Designing a Minibinder Against a Plant S-Protein Homolog

The target is an S-protein homolog from the Heliantheae alliance, and the sequence used here may be a single domain of it. Its binding site is a face of beta strands and nearby loops, where hydrophobic side chains lie beside charged ones.

Target sequence: MSFSPKLSFSVFLLFHLCIVMKATTPPSSKWLEPYRVTITNQDVPVVLLRCDDLDASLLKPGNSTSWKFRKNFWDSNKYGCRFYWVDDNFVLQKQAEFTVFDDEVANKLCGTDGYNMNRCYWYITRDGFYYSKNDGSDWNLLHGWNNIG

Starting binder, 92 residues: DAREKARRLKVLLRDLDDIYREFVRNHAPFYRRNEDDGFRDYDGDGDNGGDAEVEVDADGFSAFDRRMFRAFQRMFRRYRPRIRRLLRKLAA

Modelled complex:
């Protein structure tokens, strides 16, 4: 190539490296690691659960739903969920909507076991939504219920 | 804030429809299996009887499913027209 290939190559490489470096900065250090998210209804009469890209679930007290995935570069692995509190007569009482998994949750809220399985635990209660890194201990309240409106 | 309320009602209606469809879809193989072949004439007349595939699970599973299915139907019959009516009022 007669044009300045070293300059053109350098600019091209720097441009791609900058893009790649921004795309690869932490918190993406957990790429390709497997994750399991578990959502358990502790004491709400009935919870209807709708998460992005997942099947709907109906949770009675003590019931859980769980799914696995590997973090990847392209999807950002984000799961937003909507929750509906329904009483024993199937009357809709309350609702909530929040992100149960994204890069921030993965880095701050989930327990880590590297490439074996990283685990994220959510617990639905009448008081609101708790998480725990250690399944059943050190519960922290993060979200509340809202009126249907 | 009528626009926000209308948006939330549309999401609720969509979610209720999605939940109902997923419930039916997740249980369709069970109903088909009982009717189609693994259990002969599907009738539950007892020929299915005696066997491990006898739907003892289906009895517990089926009873749960039937109650939940009817409860969802009642919930949809109660809320869908009410939500649609509210949406029409908000659009006016």
């Amino acid at each position: 190539m007669s044009f300045s290939p070293k300059l053109s190559f350098s600019v091209f490489l720097l441009f791609h490296l900058c893009i790649v470096m921004k795309a690869t900065t932490p918190p993406s250090s957990k790429w390709l690691e497997p994750y399991r998210v578990t959502i358990t209804n502790q004491d709400v009469p009935v919870v209807l659960l709708r998460c992005d890209d997942l099947d709907a679930s109906l949770l009675k007290p003590g019931n859980s739903t769980s799914w696995k995935f590997r973090k990847n570069f392209w999807d950002s692995n984000k799961y937003g969920c909507r929750f509906y509190w329904v009483d024993d007569n199937f009357v809709l009482q309350k609702q909530a909507e929040f992100t149960v998994f994204d890069d921030e949750v993965a880095n701050k809220l989930c327990g880590t076991d590297g490439y074996n399985m990283n685990r994220c635990y959510w617990y639905i209660t009448r008081d609101g939504f708790y998480y725990s890194k250690n399944d059943g201990s050190d519960w922290n309240l993060l979200h509340g219920w809202n009126n249907i409106g | 804030d009528a626009r926000e309320k209308a948006r939330r009602l549309k999401v609720l209606l969509r979610d209720l429809d999605d939940i109902y469809r997923e419930f039916v879809r997740n249980h369709a193989p069970f109903y088909r299996r009982n009717e189609d072949d693994g259990f002969r004439d599907y009738d539950g007349d007892g020929d299915n009887g005696g066997d491990a595939e006898v739907e003892v699970d289906a009895d517990g599973f089926s009873a749960f499913d039937r109650r939940m299915f009817r409860a969802f139907q009642r919930m949809f019959r109660r809320y869908r027209p009410r939500i649609r009516r509210l949406l029409r009022k908000l659009a006016a």

The binder meets this site with two helices. At the start, helix 1 lies over target residues L48, R50, A56, R82 and Y84, while helix 2 covers L58, K60, V86 and F90. All the structures and binding outcomes described here come from computer prediction, and none has been measured. Each step mutates the working design, meaning the best one so far, and is judged against it.

1. Problem: The mutations are I19->V and N26->K, both in helix 1. Binder I19 rests on target L48 and A56, while N26 has no lasting contact with the target. What comes of trimming one side chain and charging the other?

Solution: The pair is predicted to be beneficial, and both mutations enter the working design. V19 touches the same two target residues, and K26 stays off the interface. Valine keeps isoleucine's branched shape with one carbon fewer and may fit this spot more comfortably, but the contacts do not show which mutation is responsible.

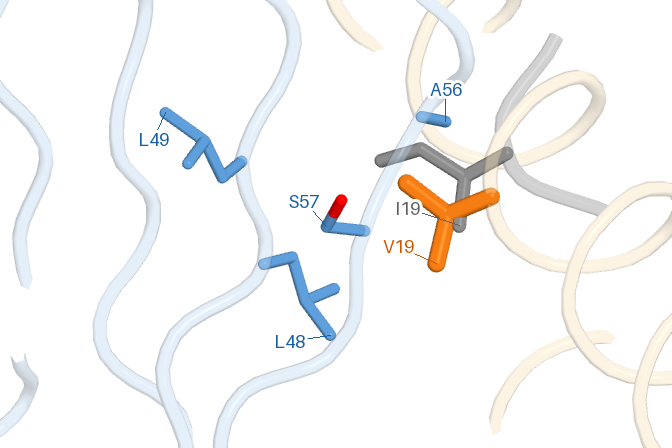
Binder I19->V near target L48 and A56, with the old side chain in gray, the new one in orange and target residues in blue. Dashes in these pictures mark polar contacts in a single prediction; some don't hold up in repeat predictions, and the text doesn't count them.

2. Problem: Binder D15 forms a salt bridge with target R82, hydrogen bonds to Y84 and lies against R50 and Y84. One turn along helix 1, V19 sits on target L48 and A56. How do D15->Y and V19->L fare together?

Solution: The variant ranks far worse and is set aside. It cannot be placed on the target with confidence, so its new contacts are unknown. A likely cause is that tyrosine removes a negative charge beside two target arginines and adds a bulky ring, though the differently branched leucine may also contribute.

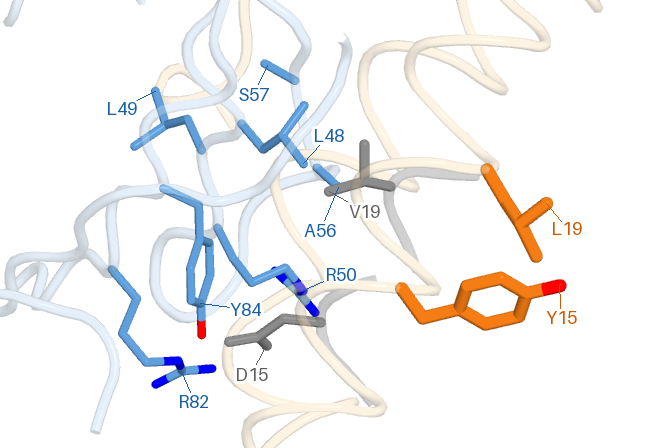
Binder D15->Y and V19->L, laid onto the earlier design's pose, near target L48, R50, A56, R82 and Y84.

3. Problem: In helix 2, binder F72 nestles against target V46, L58 and F90, and binder R78 hydrogen bonds to the backbone of F90. What happens with F72->K and R78->M?

Solution: The change is predicted to be strongly deleterious, and the working design stands. No reliable binding arrangement emerges. Lysine would put a charge among hydrophobic side chains, and methionine cannot donate arginine's hydrogen bond, so either mutation could account for the result.

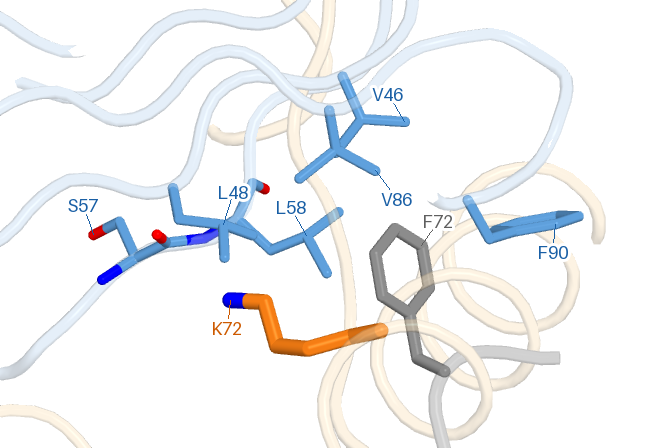
Binder F72->K, superimposed on the earlier design's pose, beside target V46, L48, L58 and F90.

4. Problem: Here D15->Y is paired with D65->Y. Binder D15 engages target R50, R82 and Y84, whereas D65 in helix 2 only grazes target K60. What follows when both aspartates become tyrosines?

Solution: Predicted affinity falls sharply, and neither mutation is kept. The binder's placement is again too uncertain to read contacts from. Two steps sharing D15->Y now give the same result, which suggests that the small, acidic side chain matters here, although the mutation is not tested alone.

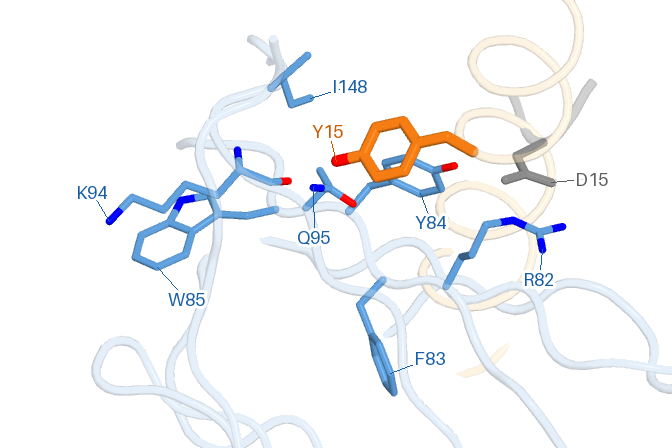
Binder D15->Y, laid onto the earlier design's pose, with target R82, Y84 and their neighbors.

5. Problem: This step makes M75->A and Y79->I in helix 2. Binder M75 presses on target V86, F90 and L92, while Y79 touches target V91 and L92 and hydrogen bonds to the L92 backbone. How does the interface respond to smaller side chains?

Solution: The modelled interface deteriorates greatly, so the working design is unchanged. The variant has no dependable position on the target. Alanine is probably too short to fill methionine's space, and isoleucine lacks tyrosine's hydroxyl group, but the two effects cannot be separated.

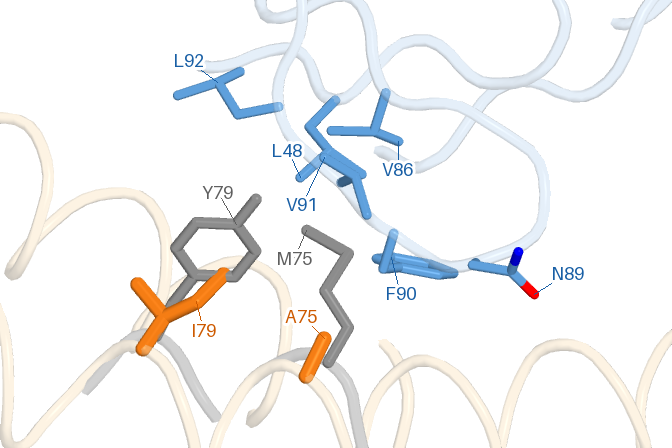
Binder M75->A and Y79->I near target V86, F90, V91 and L92.

6. Problem: Binder V11 in helix 1 leans on target R82, and binder D43 lies in a loop with no regular target contact. What is the effect of V11->I and D43->P?

Solution: The pair is predicted to be neutral and is not carried forward. I11 leans on target R82 as valine does, and P43 finds no partner. The extra carbon at position 11 apparently has room but reaches nothing new.

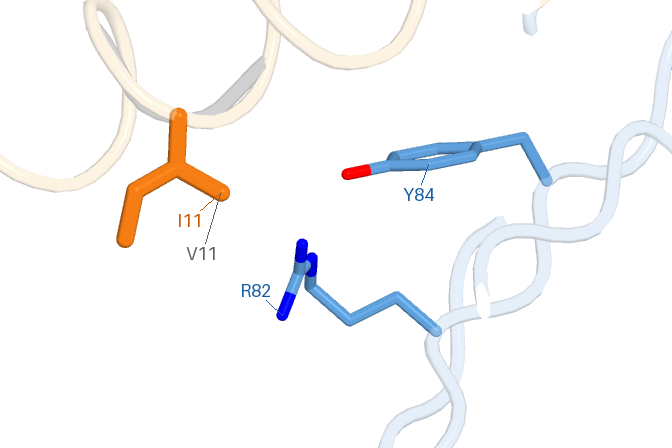
Binder V11->I beside target R82 and Y84.

7. Problem: The mutations are L12->Y in helix 1 and N48->G in a binder loop. L12 contacts target Y84 and L92, while N48 makes no consistent contact. What does an aromatic ring do in leucine's place?

Solution: The variant ranks about the same, and the working design stays. G48 remains uninvolved, but Y12 reaches target L48, Y84, V86 and L92 and hydrogen bonds to the F90 backbone. The binder shifts, bringing its L16 onto target F90 and its V19 and F64 onto target L58. In exchange, binder F23 leaves target L58, M75 leaves target V86, and Y79 loses its bond to the target L92 backbone. The gains and losses seem to cancel, so a better connected residue need not make a better design.

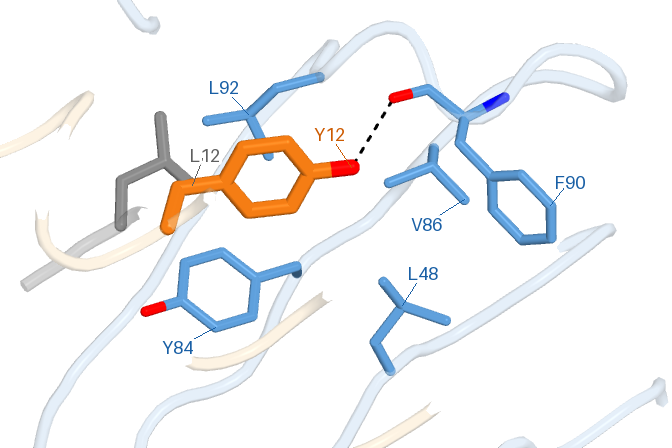
Binder L12->Y among target L48, Y84, V86, F90 and L92.

8. Problem: Binder L16, within helix 1, lies against target L92, and R78 in helix 2 donates a hydrogen bond to the target F90 backbone. What should we expect from L16->P and R78->Q?

Solution: The combination is predicted to be very harmful and is dropped. The prediction settles on no trustworthy complex. Proline lacks the backbone amide hydrogen that a helix relies on, so it may distort helix 1. The shorter glutamine may also miss arginine's bond, and with R78 replaced in step 3 as well, its loss cannot be dismissed.

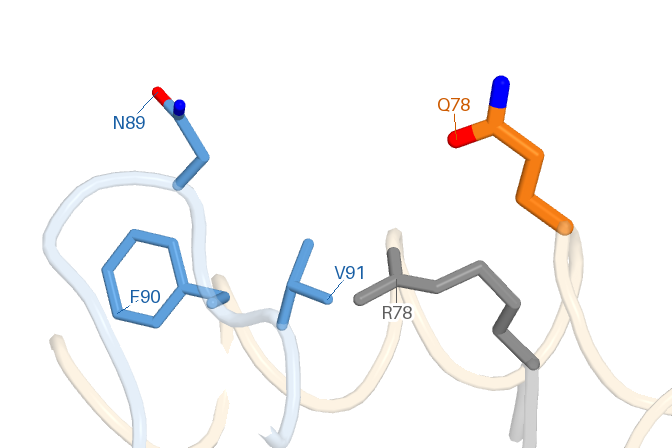
Binder R78->Q, overlaid on the earlier design's pose, near target N89, F90 and V91.

9. Problem: In helix 1, binder D18 forms a salt bridge with target R50, and V19 touches target L48 and A56. How does the design fare with D18->M and V19->I, which restores the starting isoleucine?

Solution: It ranks worse, so D18 and V19 remain. M18 only brushes target R50 and A56, I19 keeps valine's partners, and binder M68 gains contact with target L58. Losing the salt bridge is a plausible cause, though a preference for valine at position 19 would also fit steps 1 and 2.

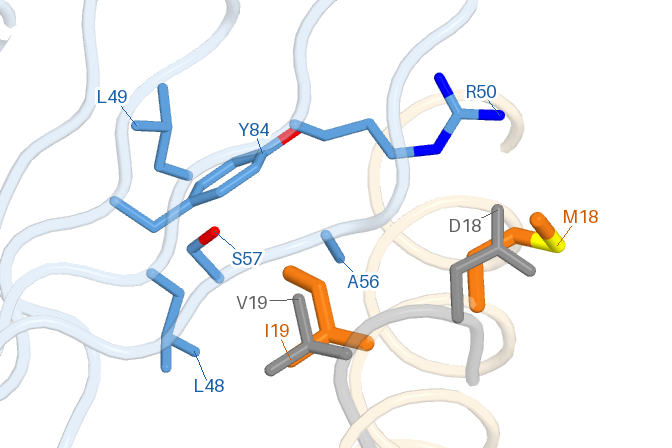
Binder D18->M and V19->I near target L48, R50 and A56.

10. Problem: This step combines L12->I in helix 1 with F64->W in helix 2. Binder L12 rests on target Y84 and L92, while F64 makes only glancing contact with target K60. What results from reshaping one and enlarging the other?

Solution: The modelled interface improves, and both mutations join the working design. I12 keeps only target Y84, while W64 spreads across target V46, K60 and F90. The binder repositions, with R67 meeting target F90 and M68 meeting target V46 and L58. Binder F72 and M75 lose contact with F90, and Y79 loses its bond to the target L92 backbone. Tryptophan's broad ring plausibly covers surface that phenylalanine misses, but I12 may share the credit.

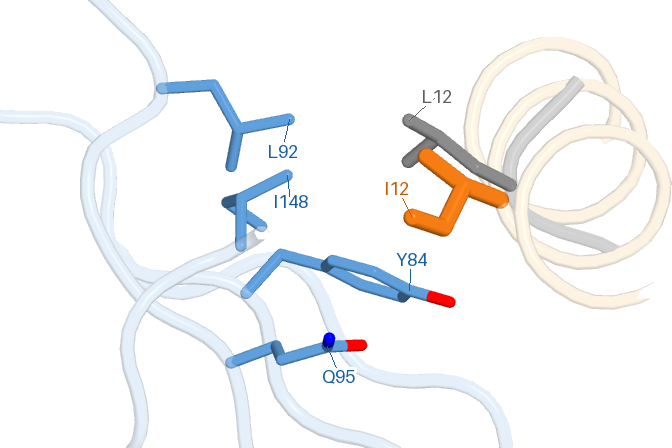
Binder L12->I with target Y84, L92, Q95 and I148.

11. Problem: Binder V11 touches target R82, and S62, in a binder loop, has no persistent target contact. What happens when V11->T and S62->T place threonine at both positions?

Solution: Predicted affinity falls steeply, and the variant is discarded. T11 still touches target R82, and T62 stays unengaged. Elsewhere, binder E22 gains contact with target D55, but L16 loses target L92 and W64 loses target V46 and F90. That lost hydrophobic packing may underlie the fall, although the contacts at the mutated positions do not explain it.

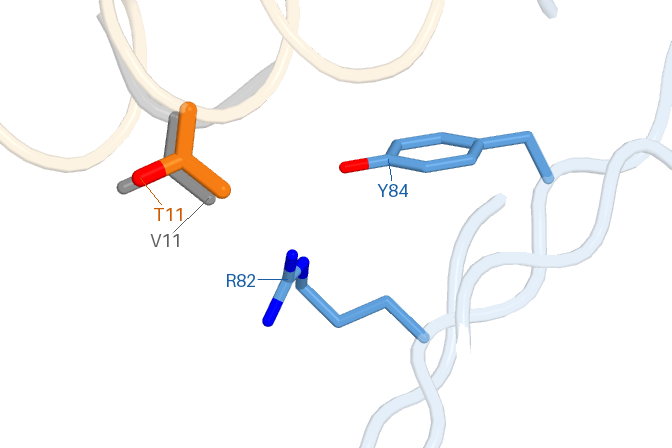
Binder V11->T beside target R82 and Y84.

12. Problem: The mutations Y42->F, E53->A and V56->I all lie in binder loop positions without stable target contacts. Does making them more hydrophobic change anything?

Solution: The trio is predicted to be harmless but brings no gain, and it is not adopted. None of the new residues engages the target, which probably explains the unchanged ranking.

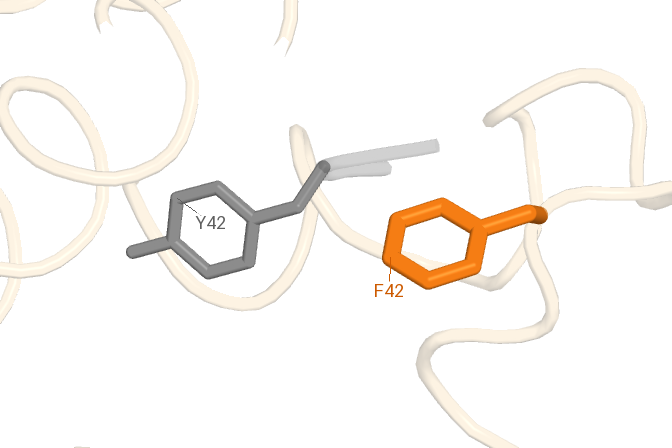
Binder Y42->F, with the old binder laid onto the new pose and no target residue close enough to draw.

13. Problem: This step makes A6->L and R8->E in helix 1 and L87->R in helix 2. None of the three original residues holds a contact with the target. How does the variant compare?

Solution: It ranks better, and all three mutations pass into the working design. The new side chains also lack lasting target contacts, yet binder I12 now reaches target I148, M75 reaches target L48, and R78 hydrogen bonds to the target L92 backbone. Altered charge distribution or helix packing might act indirectly, but the mechanism is unclear and no single mutation can be credited.

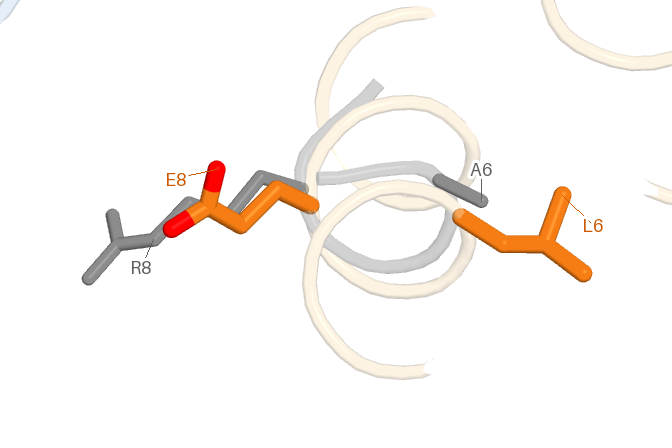
Binder R8->E and A6->L, with no target residue near enough to draw.

14. Problem: Now V11->T is combined with G49->D. Binder V11 still lies against target R82, and binder G49 is a loop residue with no regular target partner. What is the outcome in this setting?

Solution: The pair is predicted to be neutral, and the working design is retained. T11 keeps the contact with target R82, and D49 adds none. Threonine is therefore tolerated here, so the fall in step 11 may reflect S62->T, that particular pairing, or the earlier sequence background.

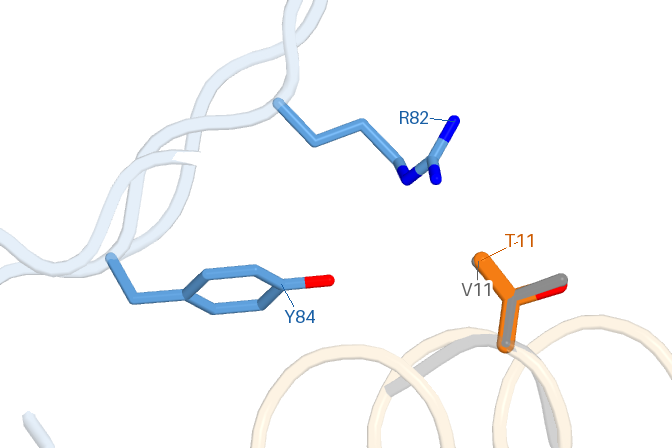
Binder V11->T next to target R82 and Y84.

15. Problem: Binder L13 in helix 1 and E53 in a loop both lack sustained target contacts. What do L13->A and E53->A do?

Solution: Predicted affinity holds about level, and the mutations are not kept. Neither alanine engages the target, though binder W64 picks up target L58. Alanine suits a helix, and these two positions seem to contribute little to the interface.

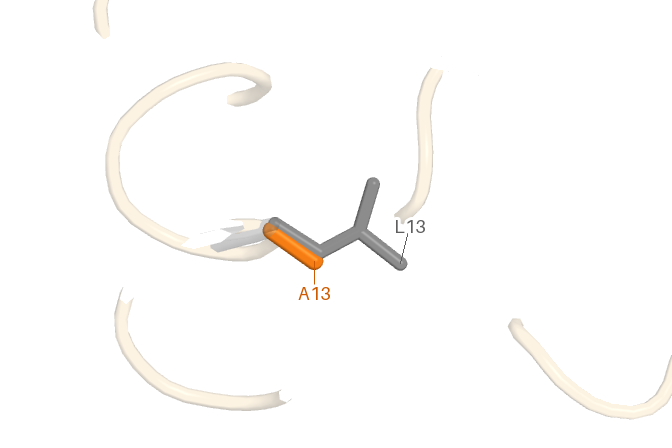
Binder L13->A, with no target residue close enough to show.

The best design overall is the working design from step 13, which carries A6->L, R8->E, L12->I, I19->V, N26->K, F64->W and L87->R. It ranks far better than the start, and its interface is predicted with confidence.

Final binder sequence: DAREKLRELKVILRDLDDVYREFVRKHAPFYRRNEDDGFRDYDGDGDNGGDAEVEVDADGFSAWDRRMFRAFQRMFRRYRPRIRRLRRKLAA

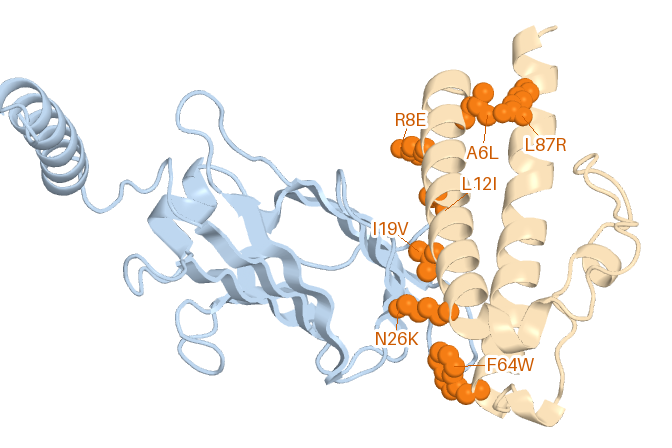
The whole final complex, with the target in pale blue, the binder in pale orange and the side chains that differ from the start as orange spheres.

What does this target want from a binder? Along helix 1, the predictions favor acidic side chains facing the target's arginines, with D15 engaging target R82 and Y84, and D18 pairing with target R50. Around these they favor modest hydrophobic residues: I12 on target Y84 and I148, L16 on target L92, and V19 on target L48 and A56. Binder positions 11 and 12 tolerate some variation, depending on the accompanying mutations.

Along helix 2, the predictions favor large hydrophobic side chains. Binder W64, M68, F72, M75 and Y79 together cover target V46, L48, L58, V86, F90 and L92. Long hydrogen bond donors complete the modelled interface, with binder R74 reaching the target backbone at F90, R78 at L92 and G149, and both Y79 and the binder's own R82 at G149.

The warnings all come from combined mutations, so each is an inference. The predictions disfavor losing the acids at binder positions 15 and 18, placing a charge at 72, shrinking 75 and 79, replacing R78, and putting proline inside helix 1. Positions away from the target are often neutral, but changes there can accompany shifts in contacts elsewhere, so each is best judged by the whole modelled interface.